User: An exposed loop phenylalanine marks this site on tRNA pseudouridine synthase A from Dinoroseobacter shibae.

The target is: MPRFALKIEYDGAPFAGWQRQREQPSVQGAVEAALRGLQPDHAGIAAAGRTDAGVHALGQVAHVDLARDWDPFRLSEALNAHLRPAPVAVLAAARVGEDFHARFSALERSYLFRLLVRRAPATHDAGLVWRVMNPLDVEAMREGAKYLIGKHDFTTFRSTMCQAASPVKTLDEITIEESPRDAGTEFRFHLRARSFLHNQVRSIVGTLERVGAGAWDPADVKTALEARDRAACGPVCAPQGLYLRAVRYPEDPFKPA

The starting minibinder is: GIKRYRVWAYSDMLGKYFSLNVSGDIDEEDLKDEFVELELTNIKTGNPIFLEVPRREVKIERL

The predicted pose of the binder on its target:
Amino acid sequence: MPRFALKIEYDGAPFAGWQRQREQPSVQGAVEAALRGLQPDHAGIAAAGRTDAGVHALGQVAHVDLARDWDPFRLSEALNAHLRPAPVAVLAAARVGEDFHARFSALERSYLFRLLVRRAPATHDAGLVWRVMNPLDVEAMREGAKYLIGKHDFTTFRSTMCQAASPVKTLDEITIEESPRDAGTEFRFHLRARSFLHNQVRSIVGTLERVGAGAWDPADVKTALEARDRAACGPVCAPQGLYLRAVRYPEDPFKPA
Amino acid sequence: GIKRYRVWAYSDMLGKYFSLNVSGDIDEEDLKDEFVELELTNIKTGNPIFLEVPRREVKIERL
Repeated sequence: MPRFALKIEYDGAPFAGWQRQREQPSVQGAVEAALRGLQPDHAGIAAAGRTDAGVHALGQVAHVDLARDWDPFRLSEALNAHLRPAPVAVLAAARVGEDFHARFSALERSYLFRLLVRRAPATHDAGLVWRVMNPLDVEAMREGAKYLIGKHDFTTFRSTMCQAASPVKTLDEITIEESPRDAGTEFRFHLRARSFLHNQVRSIVGTLERVGAGAWDPADVKTALEARDRAACGPVCAPQGLYLRAVRYPEDPFKPA
Repeated sequence: GIKRYRVWAYSDMLGKYFSLNVSGDIDEEDLKDEFVELELTNIKTGNPIFLEVPRREVKIERL
């Protein structure tokens, strides 16, 4: 059966996450409804990663098996016609081999976190950033972030509901970009790893905000990491600033032939 | 050492198993844990496969 990879962008605000829910809207639910418009008996889709409620994506990847051997461009256009007006779009589709799996073939995920510093509320991008009122010291945050790079036991930074999985992960990148705006300053956190623990990114950003605000010294990040205790973490920050930016594969399925 | 296996990994998003033939160095002691992390190679394509799933969601058969 023909397999297609789908590159999907979405605003997560109206959704209770990627994963299908019994009574609440989900991104998976929206995409599967669009797929039913093309093939009522399709087998469903699998994504590279689940995003929590309110979390966005710039480049989620999913795969689906369809009975028809679609032209990939026509498939993406047909899906987008059925997705309107939901804030979910198929940016690209590609024919892939049956050995491709959106989750298990992935080499790496990258996240973007958008943190807006200004006293006035967000307007045009409300629901798309985490806005905090007080100035943040970006050099202090960068110093704190350096302790998190590499292979560590990330027990401190994972959800209390995430106890069965190994907490040992390798964080390949965490960098902080300062981007001035017409009003306020946006800090963009870039994180890259093969995989992440539940709430890991939001726990890290919440902790680094405490450093940026002067409530923590940068070295307290190292102390927190070494405690291996969720209670030592800063607060889990709000989800609306978080974006699944990209998923990398051995060969980019969306690269032109 | 490196051995060959058939693996089945459950995809709860799809409600079915994904299966393939792989090579890898699977430590049997790690298979006693409730959660497994397996770095494997697809024998057909040579591509890496990373299984980070609950133990109950994976089935492994030595080839």

How do they meet?

Reply: All structures and binding changes here are computer predictions, not measurements. That phenylalanine, target Phe104, touches binder Ala9, Ile49, Leu51 and Val53. Elsewhere, binder acids pair with target Arg50, Lys169 and Arg194.

User: If we mutate binder Met13 to Leu and Phe35 to Ser, do we lose affinity?

Reply: Yes, predicted affinity falls sharply. Met13 originally rests against target Trp18, Ala46, Ala47 and Arg50, and Phe35 against target Ala164 and Ala165. The variant has no reliable placement, and either mutation could be responsible.

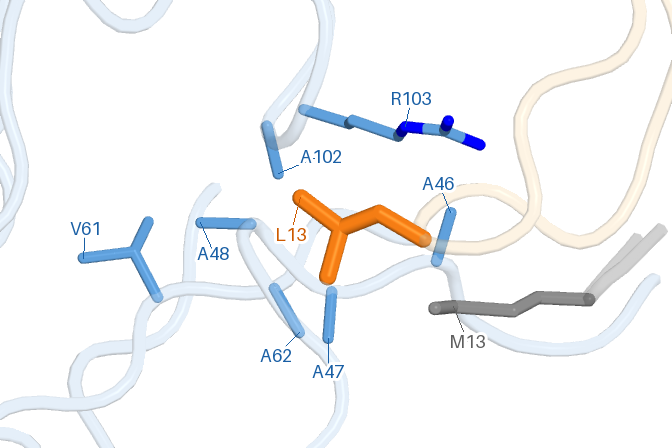
Met13 to Leu overlaid on the earlier pose near target Ala46 and Ala47, with the old side chain gray, the new orange and target residues blue. Each close-up shows one of several predicted models, with close polar atoms joined by dashes; only those that persist from model to model count as bonds in the text.

User: Is Glu34 to Arg with Leu51 to Asp worth pursuing?

Reply: No, it is predicted to bind far worse, with no dependable pose. Binder Glu34 has no steady partner, whereas Leu51 touches target Phe104. Putting a charge against that ring is a plausible cause, though neither mutation is isolated.

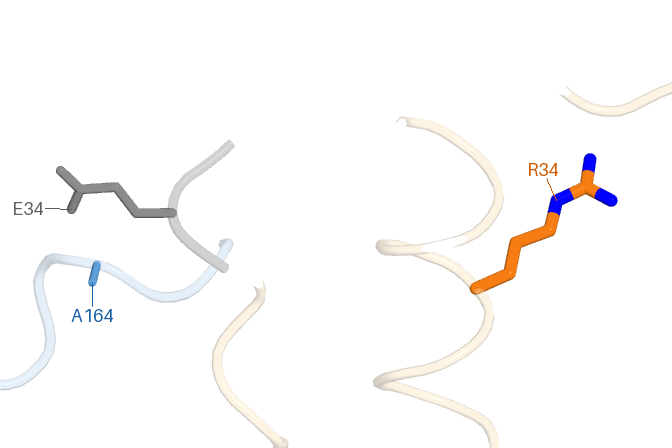
Glu34 to Arg overlaid on the earlier pose near target Ala164.

User: Tighter or looser after Ala9 to Val and Asn47 to His?

Reply: Tighter, as modelled, and this becomes the working design. Val9 offers target Phe104 a larger nonpolar side chain. His47 keeps target Pro250 and also reaches Glu251, though binder Pro48 leaves Pro250. Either mutation may supply the gain.

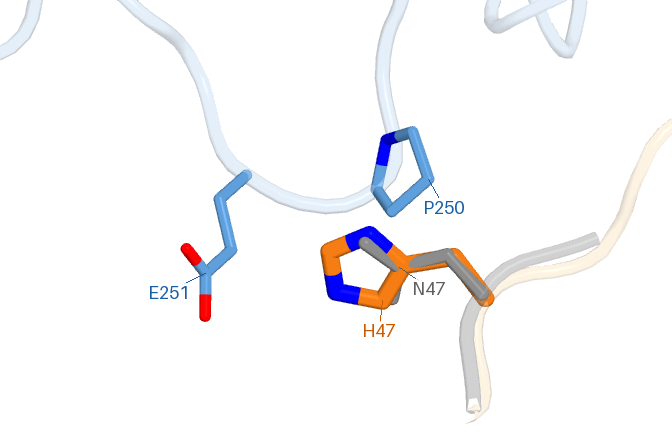
Asn47 to His with target Pro250 and Glu251.

User: Give a verdict on His47 to Arg: tighter, looser or the same?

Reply: Much looser in the prediction, with no trustworthy placement. The compact histidine ring may fit against target Pro250 and Glu251 in a way that long, flexible arginine cannot, despite its complementary charge.

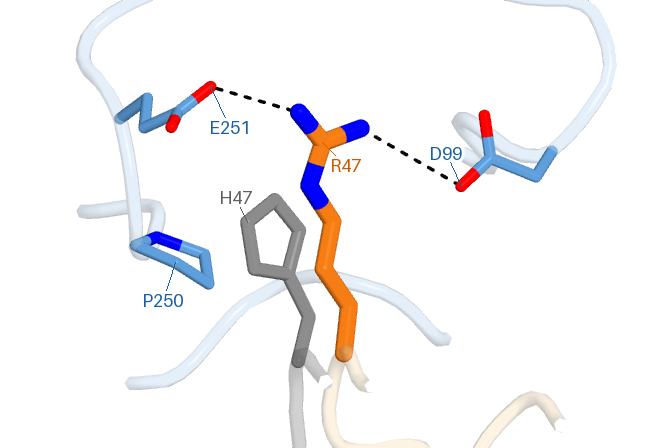
His47 to Arg with target Asp99, Pro250 and Glu251.

User: Could Phe35 to Tyr with Phe50 to Arg give a tighter hold?

Reply: No, the computed hold stays similar, so neither is kept. Tyr35 preserves ring packing on target Ala164 and Ala165. Binder Arg50 gives up target Leu107 and brings a like charge near Arg194. The contacts don't explain why that is tolerated.

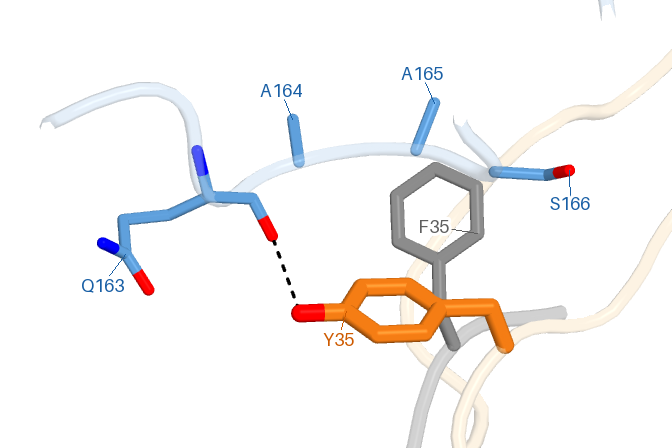
Phe35 to Tyr with target Ala164 and Ala165.

User: Is Glu52 to Arg something I'd regret ordering?

Reply: Probably; predicted binding gets far worse. Glu52 forms salt bridges with target Lys169 and Arg194 and a hydrogen bond with Ser195. Arginine likely repels that positive patch, and no convincing pose emerges.

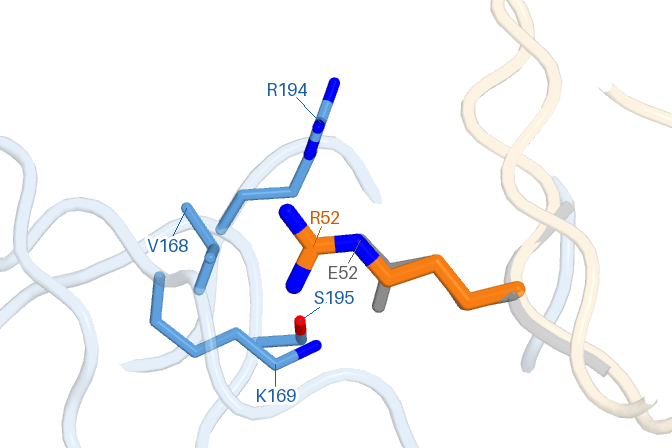
Glu52 to Arg overlaid on the earlier pose near target Lys169, Arg194 and Ser195.

User: If we change Phe35 to Gln and Glu52 to Leu, do we lose affinity?

Reply: Yes, expected affinity drops steeply, and the placement is uncertain. Leucine cannot pair with target Lys169 or Arg194, while glutamine removes the ring against target Ala164 and Ala165. Both losses could matter.

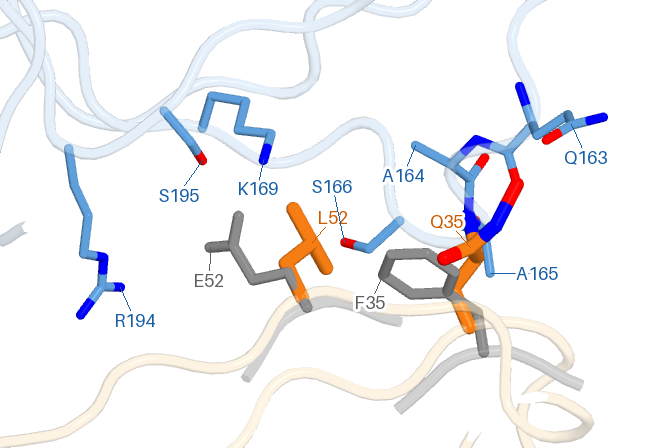
Phe35 to Gln and Glu52 to Leu with target Ala164, Ala165, Lys169 and Arg194.

User: Is Leu14 to Asp with Asn42 to Tyr worth pursuing?

Reply: No, modelled binding is much worse, without a reliable pose. Leu14 lies along target Gly44, Ile45 and Ala46, a surface probably ill suited to charge. Tyrosine may also disrupt the hydrogen bond from Asn42 to target Asp99.

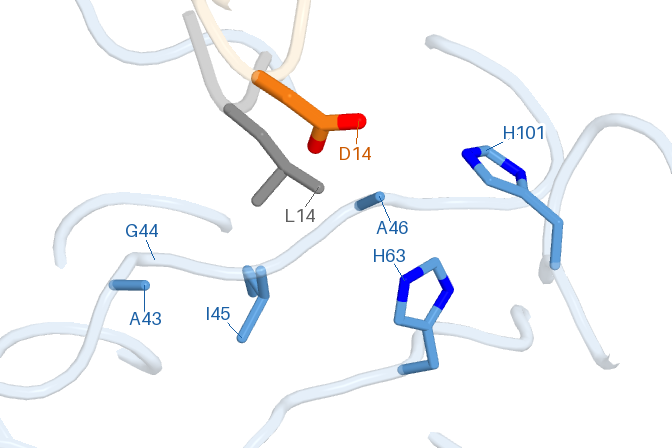
Leu14 to Asp with target Gly44, Ile45 and Ala46.

User: Tighter or looser after Leu14 to Phe and Glu39 to Asp?

Reply: Looser, by prediction. Asp39 retains the salt bridge to target Arg194. Phe14 extends to target Ala43, but neighboring binder Asp12 and Met13 both lose target Arg50, suggesting that the bulkier ring displaces their loop.

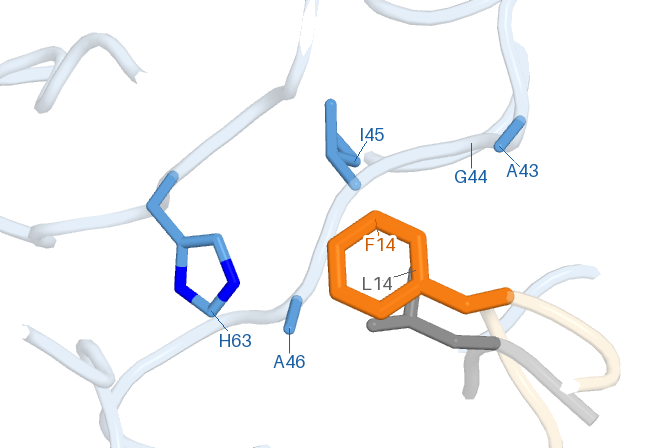
Leu14 to Phe with target Ala43, Gly44, Ile45 and Ala46.

User: What's the verdict on Glu39 to Asp alone?

Reply: About the same predicted binding, so the working design keeps Glu39. The shorter acid still reaches target Arg194, which points to Phe14 as the previous variant's likely problem.

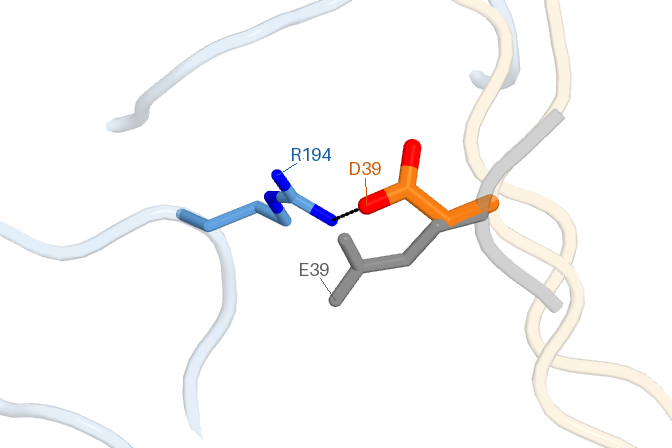
Glu39 to Asp with target Arg194.

User: Could Met13 to Asp tighten the hold?

Reply: Yes, the modelled hold is far tighter, and Asp13 joins the working design. Methionine only leans on target Ala46, Ala47 and Arg50. Aspartate keeps Ala46, hydrogen-bonds to the Ala47 backbone and forms a salt bridge with Arg50, apparently satisfying polar groups that methionine's side chain cannot. Binder Ser11 also gains a hydrogen bond to target His101.

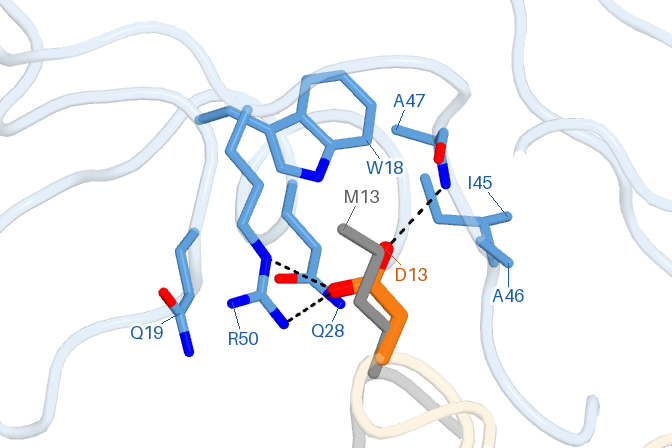
Met13 to Asp with target Ala46, Ala47 and Arg50.

User: Would I regret ordering Tyr10 to Asp with Asp13 to Ala?

Reply: Probably; computed binding is far worse, and the pose is unresolved. Tyr10 only grazes target Phe104, whereas alanine cannot reproduce Asp13's bonds to target Ala47 and Arg50. That loss is a likely cause, although Asp10 could also unsettle its strand.

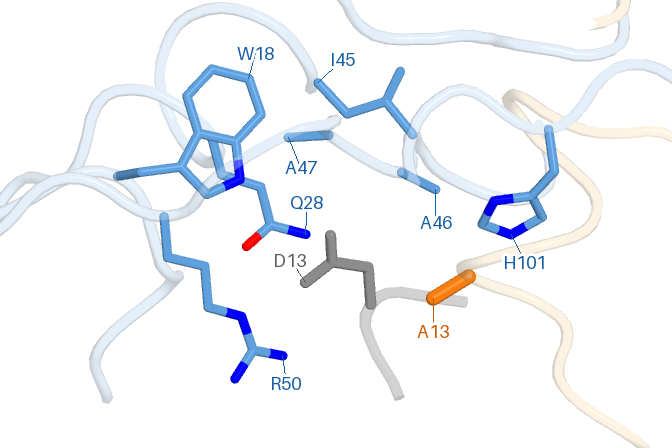
Asp13 to Ala overlaid on the earlier pose near target Ala47 and Arg50.

User: If we mutate Glu39 to Val, do we lose affinity?

Reply: Yes, predicted affinity falls greatly. The salt bridge to target Arg194 disappears, valine finds no steady partner, and the binder shifts, separating its Ser11 from target His101. Since aspartate is tolerated here, the negative charge seems to be what counts.

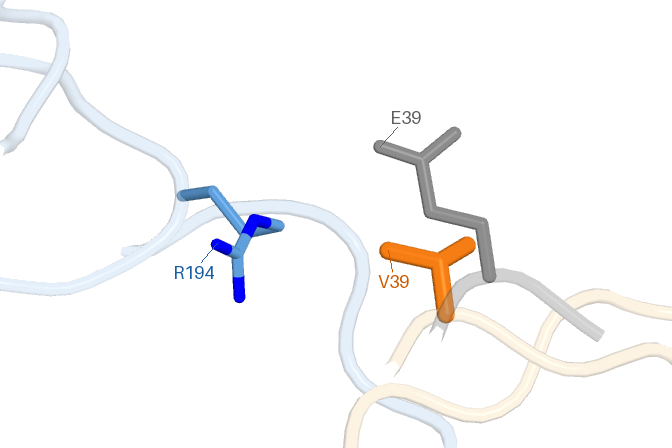
Glu39 to Val with target Arg194.

User: Is Ser11 to Tyr with Phe18 to Ile worth pursuing?

Reply: No, it is expected to bind far worse. Tyr11 trades serine's hydrogen bond with target His101 for broader packing and a bond to the target's Ala47 backbone, which binder Asp13 loses. Ile18 keeps target His101 but exchanges Asp99 for Phe104. Tyrosine may crowd out Asp13, though the mutations' effects aren't separated.

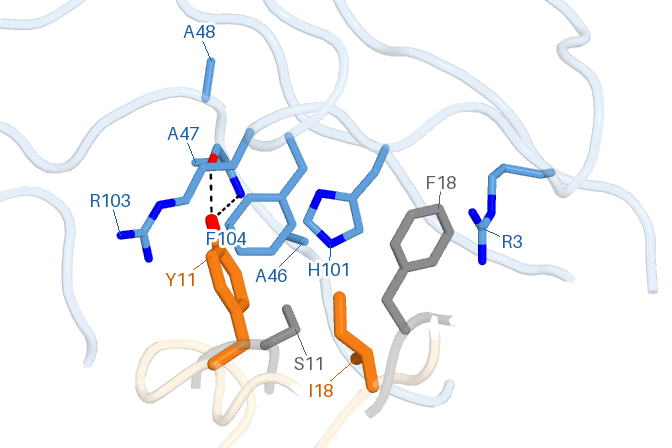
Ser11 to Tyr and Phe18 to Ile with target Ala47, His101 and Phe104.

User: Tighter or looser after Pro48 to Glu and Phe50 to Ile?

Reply: Tighter in the prediction, and both are kept. Glu48 retains target Leu107 but not Pro250, while Ile50 touches target Leu107 and Arg194 as phenylalanine does. Binder Glu37 gains a salt bridge to target Arg194, and binder His47 a hydrogen bond to target Glu251. The benefit may come from these neighbors settling, and neither mutation can take sole credit.

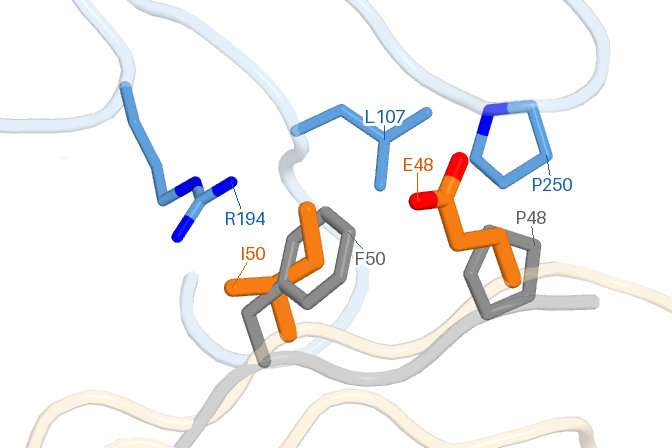
Pro48 to Glu and Phe50 to Ile with target Leu107, Arg194 and Pro250.

User: Which design is best overall?

Reply: The one combining Ala9 to Val, Met13 to Asp, Asn47 to His, Pro48 to Glu and Phe50 to Ile. Its interface is confidently modelled, and its predicted binding is far better than the starting design's.

Its sequence is: GIKRYRVWVYSDDLGKYFSLNVSGDIDEEDLKDEFVELELTNIKTGHEIILEVPRREVKIERL

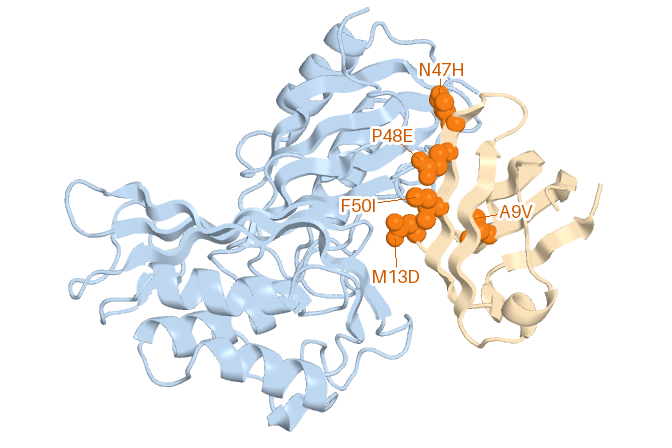
The whole final complex, target pale blue and binder pale orange, with side chains that differ from the start as orange spheres.

User: What does this target want from a binder?

Reply: The predictions favor acids facing its positive patches: binder Asp12 and Asp13 at target Arg50, Glu or Asp at binder position 39 for target Arg194, and binder Glu52 between target Lys169 and Arg194.

They also favor nonpolar packing, with binder Val9, Phe18 and Leu51 around target Phe104, binder Leu14 along target Gly44 to Ala46, and binder Ile50 on target Leu107. An aromatic ring at binder position 35 appears to suit target Ala164 and Ala165, while compact, polar Ser11 and His47 on the binder hydrogen-bond to target His101 and Glu251.

They argue most directly against arginine at binder positions 47 and 52 and against losing the acid at 39. Less certainly, because those mutations come in pairs, they discourage aspartate at 14 or 51, bulky rings at 11 or 14, and removing the ring at 35.